# Nanobody mutations around a phage protein's tyrosine

A tyrosine on a helix of the target, a phage protein, marks the site considered here. Valines, alanines and a glycine form a nonpolar helical surface around it, bordered by a polar loop and by an arginine and a phenylalanine on strands.

Target sequence: MMTNMREEFEDRFPIPEGIEWRDTDYFPVQTDNVHVYVALAGVSARYTSMWKAWQASRAALRVELPDDGIEDCRRDWQNSCRDNFDTGYCYATDRITQALQQAGIEVK

Starting nanobody: QLQLVESGGGLVQPGGSLRLSCEASGFTSSPNLMGWYRQAPGKQRELVAFIDIGGGTNFADSVKGRFTISRDNAKNTVYLQMNSLRPEDTAIYYCAAVTYSGYGETWYWGKGTPVTVSS

Here is the predicted structure of the unmutated complex.
Amino acid sequence: MMTNMREEFEDRFPIPEGIEWRDTDYFPVQTDNVHVYVALAGVSARYTSMWKAWQASRAALRVELPDDGIEDCRRDWQNSCRDNFDTGYCYATDRITQALQQAGIEVK
Amino acid sequence: QLQLVESGGGLVQPGGSLRLSCEASGFTSSPNLMGWYRQAPGKQRELVAFIDIGGGTNFADSVKGRFTISRDNAKNTVYLQMNSLRPEDTAIYYCAAVTYSGYGETWYWGKGTPVTVSS
Repeated sequence: MMTNMREEFEDRFPIPEGIEWRDTDYFPVQTDNVHVYVALAGVSARYTSMWKAWQASRAALRVELPDDGIEDCRRDWQNSCRDNFDTGYCYATDRITQALQQAGIEVK
Repeated sequence: QLQLVESGGGLVQPGGSLRLSCEASGFTSSPNLMGWYRQAPGKQRELVAFIDIGGGTNFADSVKGRFTISRDNAKNTVYLQMNSLRPEDTAIYYCAAVTYSGYGETWYWGKGTPVTVSS
């Protein structure tokens, strides 16, 4: 289920009253009273700072992936299946099976 | 040191036009709001126009349709284009900027530039 980053942020931290998204940032809704606008601009500045921090956190996120998949299939010395394309097919099946079993899903 | 420097004021006939400029210097980032107030002799200072960093504008009813405002965020400069000027527009025009520190607002003011509209 796909959720864009801004939707997730706004679900977690609802947009304050009187604040709206305008193009690239959050700003006060239009008003004819400058003092109301200035107060809301302070609220929007705080909320925009939260949004920027959310983006920075997500940009820094890294997932460690298994990095030895092909090497595991080749862990035997080089007279095994390393140069055979059909072995790659069998290798992918074993890798998928292992990942599913590690997640607690029974294969077959 | 934070400074706002206005320019472009002067004497103009009714129906004429002037363009005011205000350059903000010493700010580490563009002010959240920039704009203009004015004060005529014997009267209180009143709002003329404001523009936020995203381009949203606000105008006093007395100038809507006659004045426009714009800003150049790279130069931290705000411009007030005043058209169809009237004697009632005679005042000292002050540039203003507002910044936020997360917990509050700070107002900065220029020294003012006089505008006289004489019939």

Residues are numbered sequentially along each chain, not by an antibody scheme. Every structure and binding effect described here is computed, not measured.

That tyrosine is target Y37. In the starting binder, D52 of CDR2 hydrogen-bonds to it, lies against it and target F27, and forms a salt bridge with target R22. Binder L33, L47, F50, Y100 and W107 cover the helical surface, while T57, N58 and K64 meet the loop. Each trial mutates the template, meaning the best design so far, and is compared with it.

## Trial 1: D52E+G55D+Y100F

What happens when D52E and G55D in CDR2 join Y100F in CDR3?

The combination is predicted to be harmful. No reliable bound arrangement emerges, so the new contacts are unknown. Glutamate's extra carbon may misplace the charge that binder D52 presents to target R22 and Y37, but this trial alone cannot separate the mutations.

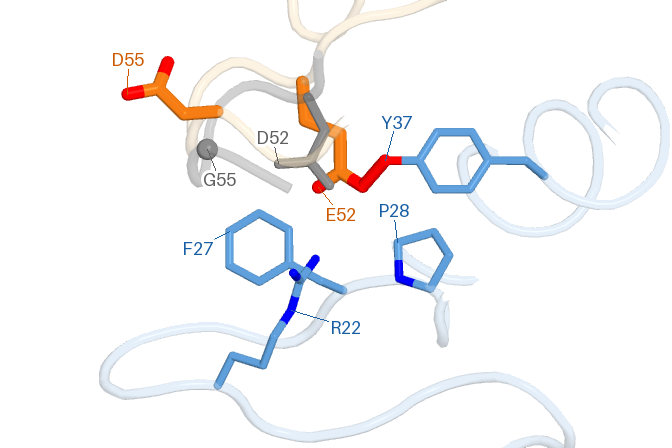
D52E and G55D near target R22, F27 and Y37, with old side chains gray, new ones orange and target residues blue. The close-ups each come from a single predicted structure, whose polar contacts are dashed; the text goes by what most predictions agree on, which may be fewer bonds.

## Trial 2: L33Y+G54A

How does the binder fare with L33Y in CDR1 and G54A in CDR2?

This pair is expected to reduce affinity. In the template, L33 rests on target Y37 and V38, and G54 grazes target F27. Both replacements add bulk, so crowding is plausible, although the mutant's placement is too uncertain to show it.

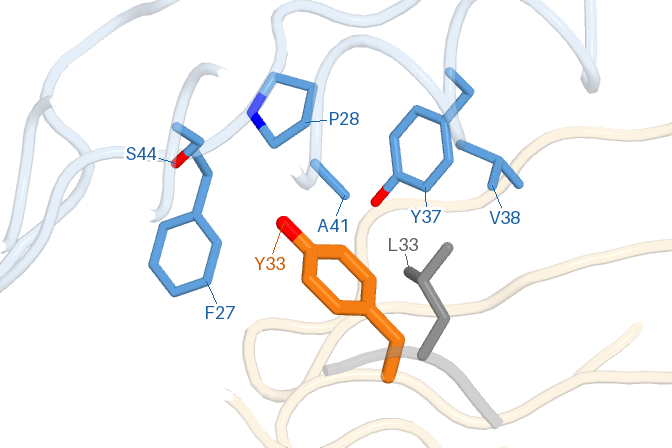
L33Y beside target Y37, V38 and A41.

## Trial 3: L33I+F50Y+G56F

What follows from combining L33I with the CDR2 mutations F50Y and G56F?

Together they are predicted to be harmless, without improving on the template, which stays. Binder I33 keeps leucine's partners. Y50 still touches target V34, and adds target Y37 and a hydrogen bond to the T31 backbone. F56 reaches target Q30 and Y37, where glycine only brushed R22. Binder T57 loses its backbone hydrogen bond to target Q30, so gains and losses may cancel.

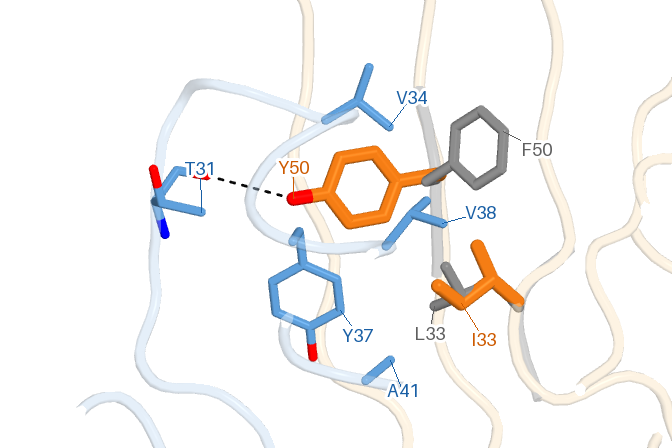
L33I and F50Y with target T31, V34, Y37 and V38.

## Trial 4: G102Y+E105W+W107L

What does redistributing the aromatic rings of CDR3 through G102Y+E105W+W107L do?

It is predicted to be harmful. Beforehand, binder W107 leans on target V38, E105 skims that valine, and G102 has no steady partner. The mutant cannot be placed with confidence, leaving the responsible mutation unidentified.

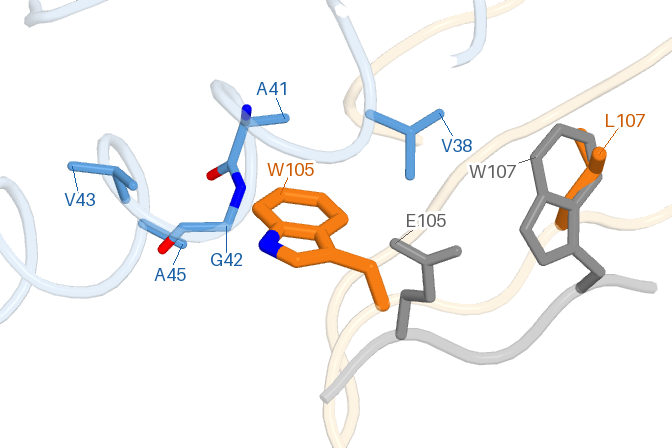
E105W and W107L near target V38, A41 and G42.

## Trial 5: I53S

Does it matter if I53S puts a small polar side chain into CDR2?

Affinity is expected to stay about the same, and the template is retained. Binder I53 lies against target F27, which serine hardly reaches. That nonpolar contact appears dispensable.

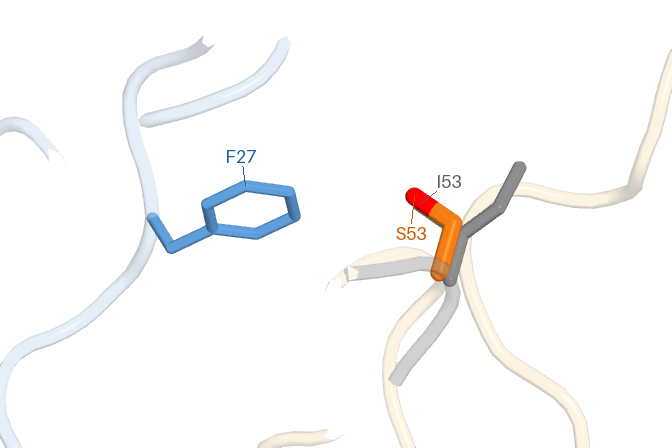
I53S next to target F27.

## Trial 6: Y100F

What is the effect of removing a CDR3 hydroxyl with Y100F alone?

The mutation is predicted to be harmless and is not adopted. Binder Y100 hydrogen-bonds to the backbone of target V38 and covers A41, G42 and A45. Phenylalanine gives up that bond but lies on target V38, A41 and G42, suggesting that the ring matters more than its hydroxyl.

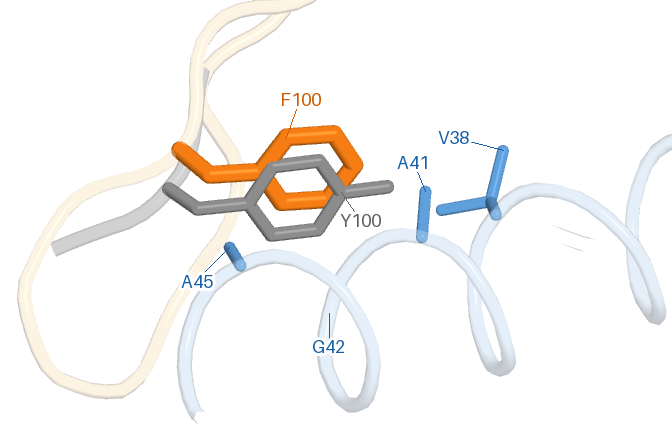
Y100F over target V38, A41, G42 and A45.

## Trial 7: G55D

How does G55D, an added acid in CDR2, perform by itself?

It is predicted to be harmless, leaving the template in place. Glycine lightly touches target R22, yet aspartate finds no lasting partner, so a nearby opposite charge does not guarantee a salt bridge. Elsewhere, binder T57 and Y100 lose hydrogen bonds, while K64 gains one to the backbone of target D32 and L47 meets target H35.

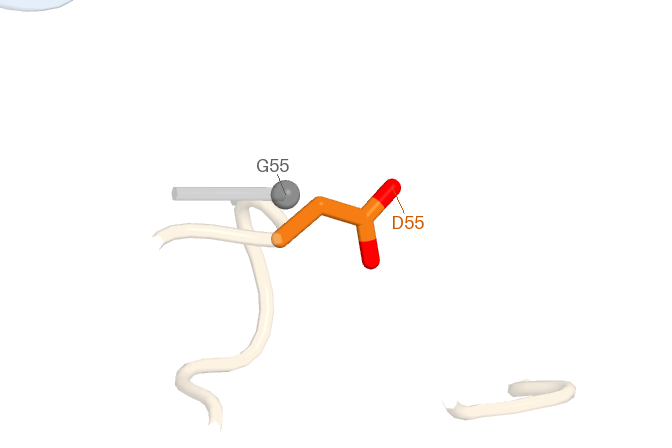
G55D, with no target residue close enough to draw.

## Trial 8: G54D

And if the aspartate goes one position earlier, as G54D?

This is expected to reduce affinity. Binder G54 sits at the edge of target F27, and the mutant yields no dependable complex. The loop may need glycine's small size or backbone freedom here, and an aromatic face offers little to an acid.

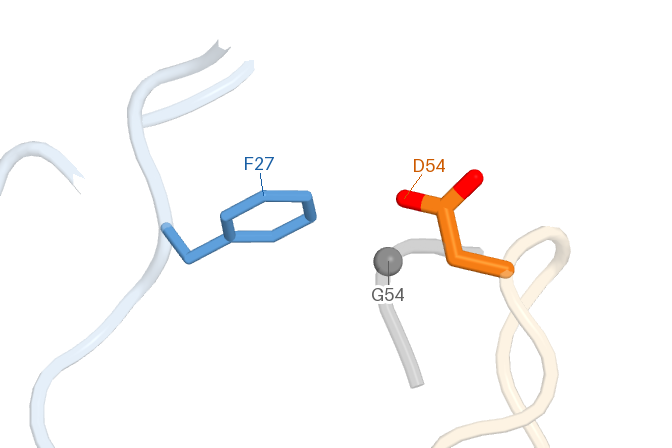
G54D beside target F27.

## Trial 9: I53S+Y100F

What happens when I53S and Y100F are made together?

The pair is predicted to be harmless, and the starting design remains the template. Binder S53 largely lets go of target F27, while F100 covers target A41, G42 and A45 without tyrosine's hydrogen bond. Even together, these losses seem to cost little.

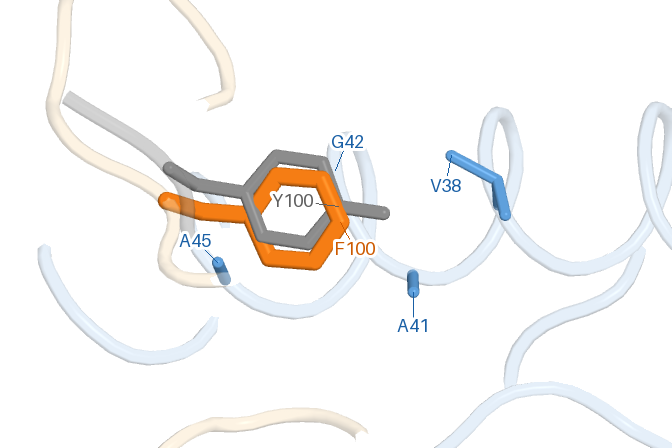
Y100F against target V38, A41, G42 and A45.

## Trial 10: L33S

How does CDR1 respond to the smaller, polar side chain of L33S?

The mutation is predicted to be very harmful. Binder L33 nestles against target Y37 and V38, whereas the serine variant has no trustworthy bound position. Since isoleucine is tolerated alongside other mutations in trial 3, the likely requirement is a medium-sized hydrophobic side chain that shields this patch from water.

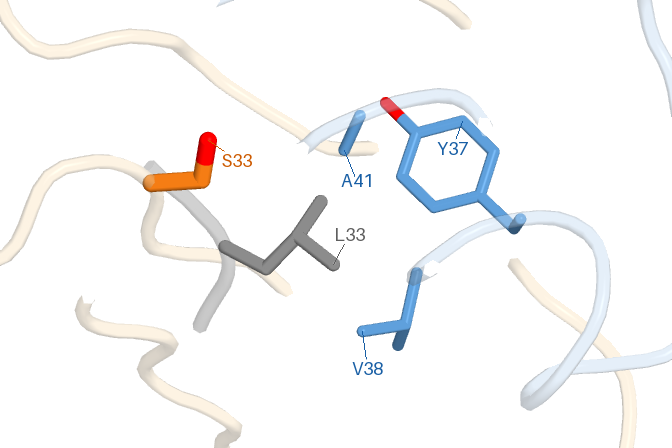
L33S facing target Y37, V38 and A41.

## Trial 11: G56W

What comes of G56W, which swaps the smallest residue for the largest in CDR2?

It is expected to enhance affinity, and W56 enters the template. Glycine only skims target R22, but tryptophan lies against target V34 and Y37 and hydrogen-bonds to the T31 backbone. Binder N58 shifts its hydrogen bond from target T31 to the D32 backbone, binder Y103 meets target R46, and binder T57 loses its bond to target Q30. Covering more nonpolar surface probably outweighs that loss.

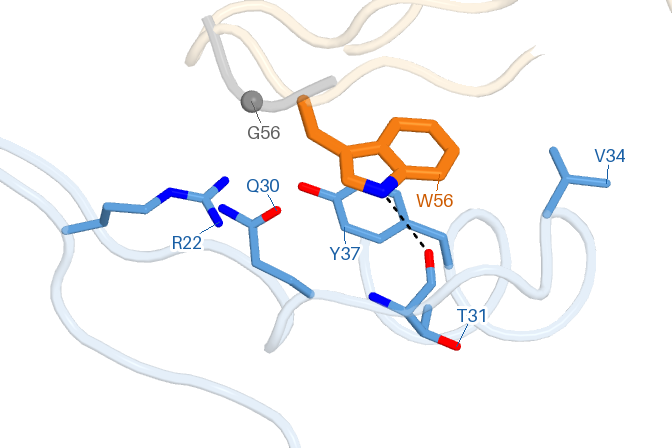
G56W among target R22, Q30, T31, V34 and Y37.

## Trial 12: L33Y+F50M+W56M

Where does L33Y+F50M+W56M, spanning CDR1 and CDR2, leave the design?

These mutations are expected to reduce affinity sharply. Between them, the template's L33, F50 and W56 cover target V34, Y37 and V38. Flexible methionines may substitute poorly for rings, and tyrosine may crowd position 33, as suspected in trial 2. Without a credible complex, neither idea can be confirmed.

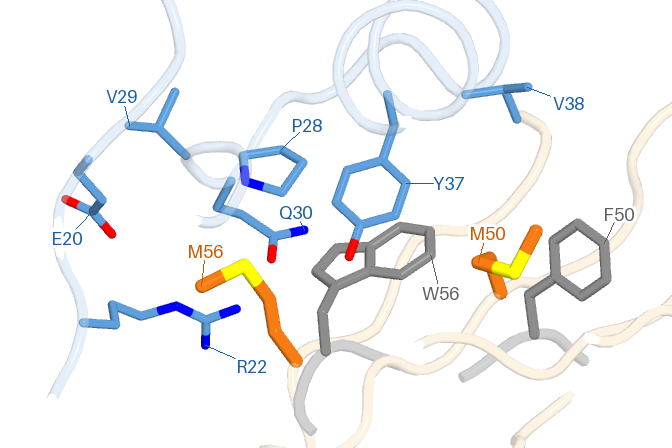
W56M and F50M near target Q30, Y37 and V38.

## Trial 13: I53S

What does I53S do in a template carrying W56?

Here it is predicted to be helpful and is carried forward. As before, serine gives up most of isoleucine's contact with target F27, so the contacts do not explain the gain. A mutation's predicted effect can depend on the rest of the binder.

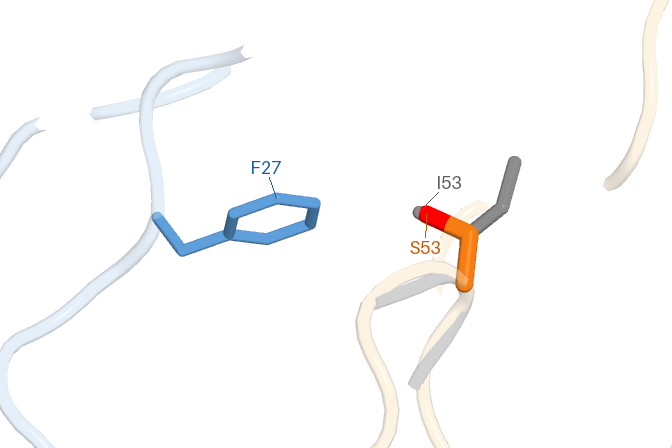
I53S alongside target F27.

## Trial 14: G54I

How does a hydrophobic side chain, introduced by G54I, suit CDR2?

It is predicted to be harmful. Isoleucine presses against target R22 and F27, which glycine scarcely touches, but binder D52 loses contact with target F27 and binder W56 with target Q30. Every replacement tried at position 54 appears in a poorer design, suggesting that a side chain here disturbs the loop.

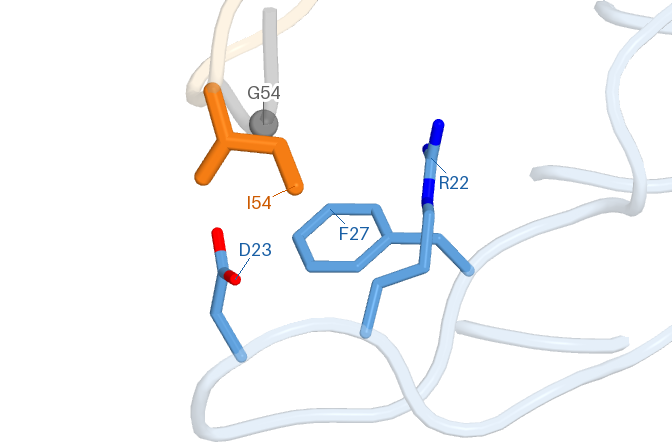
G54I with target R22, D23 and F27.

## Trial 15: Y100T

What if Y100T keeps a hydroxyl in CDR3 but drops the ring?

A large reduction in affinity is expected. Threonine still touches target A41 and G42, but loses A45 and the hydrogen bond to the V38 backbone. Binder W56 also loses its bond to target T31. Given that phenylalanine is tolerated, this stretch of small target residues probably needs a broad ring across it.

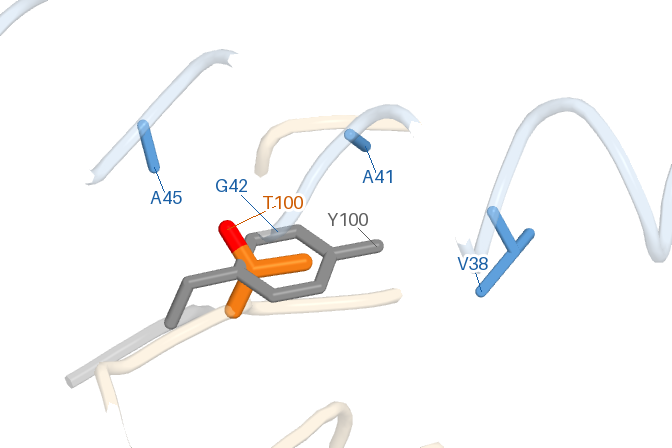
Y100T above target V38, A41, G42 and A45.

## Trial 16: I51A+G104D

What results from I51A in CDR2 together with G104D in CDR3?

The pair is predicted to be helpful, and both mutations join the template. Neither position touches the target steadily, before or after, so contacts offer no explanation. An indirect effect on loop shape is possible, but neither mutation can be credited alone.

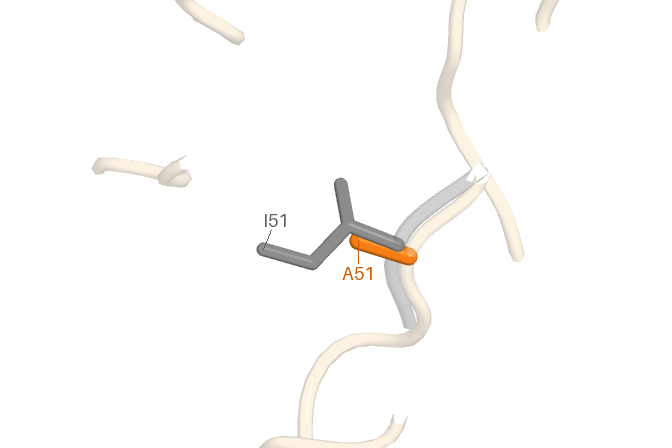
I51A, with no target residue near enough to show.

## Trial 17: W56G+N58L+Y100F

How does restoring glycine with W56G play out alongside N58L and Y100F?

The combination is expected to enhance affinity and becomes the template. Binder N58 hydrogen-bonds to the backbone of target D32, whereas leucine spreads across target T31, D32, N33, V34 and Y37. It may thus take over tryptophan's role on V34 and Y37. The backbones of binder G56 and D52 now hydrogen-bond to target Y37, and binder F100 covers target V38, A41, G42 and A45. The gain belongs to the set, since N58L is not tested alone.

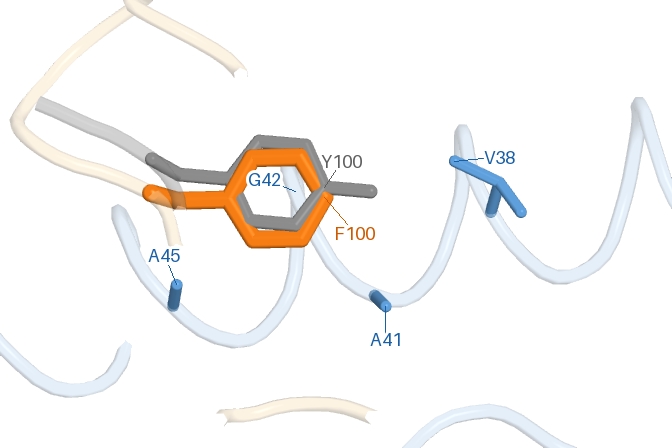
Y100F beside target V38, A41, G42 and A45.

## Trial 18: F100D

What is the consequence of F100D, an acid in place of a CDR3 ring?

It is predicted to be harmful, so F100 stays. Aspartate forms a salt bridge with target R46 and still touches G42, but abandons V38, A41 and A45. The charge pair apparently cannot repay the lost nonpolar coverage.

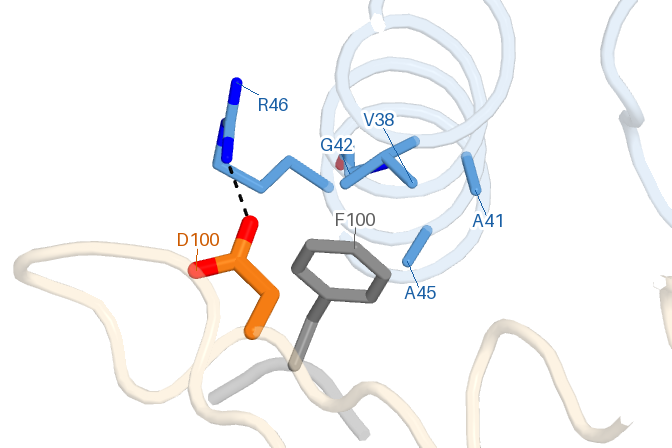
F100D with target V38, A41, G42, A45 and R46.

## The resulting design: I51A+I53S+N58L+Y100F+G104D

The best design is that of trial 17, predicted to be far better than the start and modelled with a confident interface.

Its sequence: QLQLVESGGGLVQPGGSLRLSCEASGFTSSPNLMGWYRQAPGKQRELVAFADSGGGTLFADSVKGRFTISRDNAKNTVYLQMNSLRPEDTAIYYCAAVTFSGYDETWYWGKGTPVTVSS

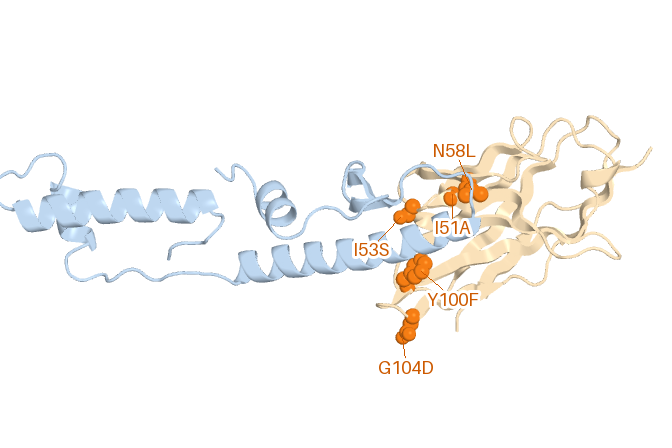
The whole final complex, with the target pale blue, the binder pale orange and side chains that differ from the start as orange spheres.

## What this target wants from a binder

The predictions favor hydrophobic cover for target V34, Y37 and V38, supplied by binder L33, L47, F50, L58 and W107. Position 33 suits a medium aliphatic side chain. Target V34 and Y37 can be reached by tryptophan at binder position 56 or, in the best combination, by leucine at 58 with glycine at 56. Position 100 calls for an aromatic ring over target A41, G42 and A45, with the hydroxyl optional.

Around this core, the favored design keeps binder D52 paired with target R22 and Y37, and binder K64 with target D32. Serine suffices at binder position 53, and 54 is best left as glycine, whose backbone hydrogen-bonds to target R22 in the final model.

The predictions argue against a small polar residue at binder position 33 or 100, a side chain at 54, and trading the ring at 100 for a salt bridge.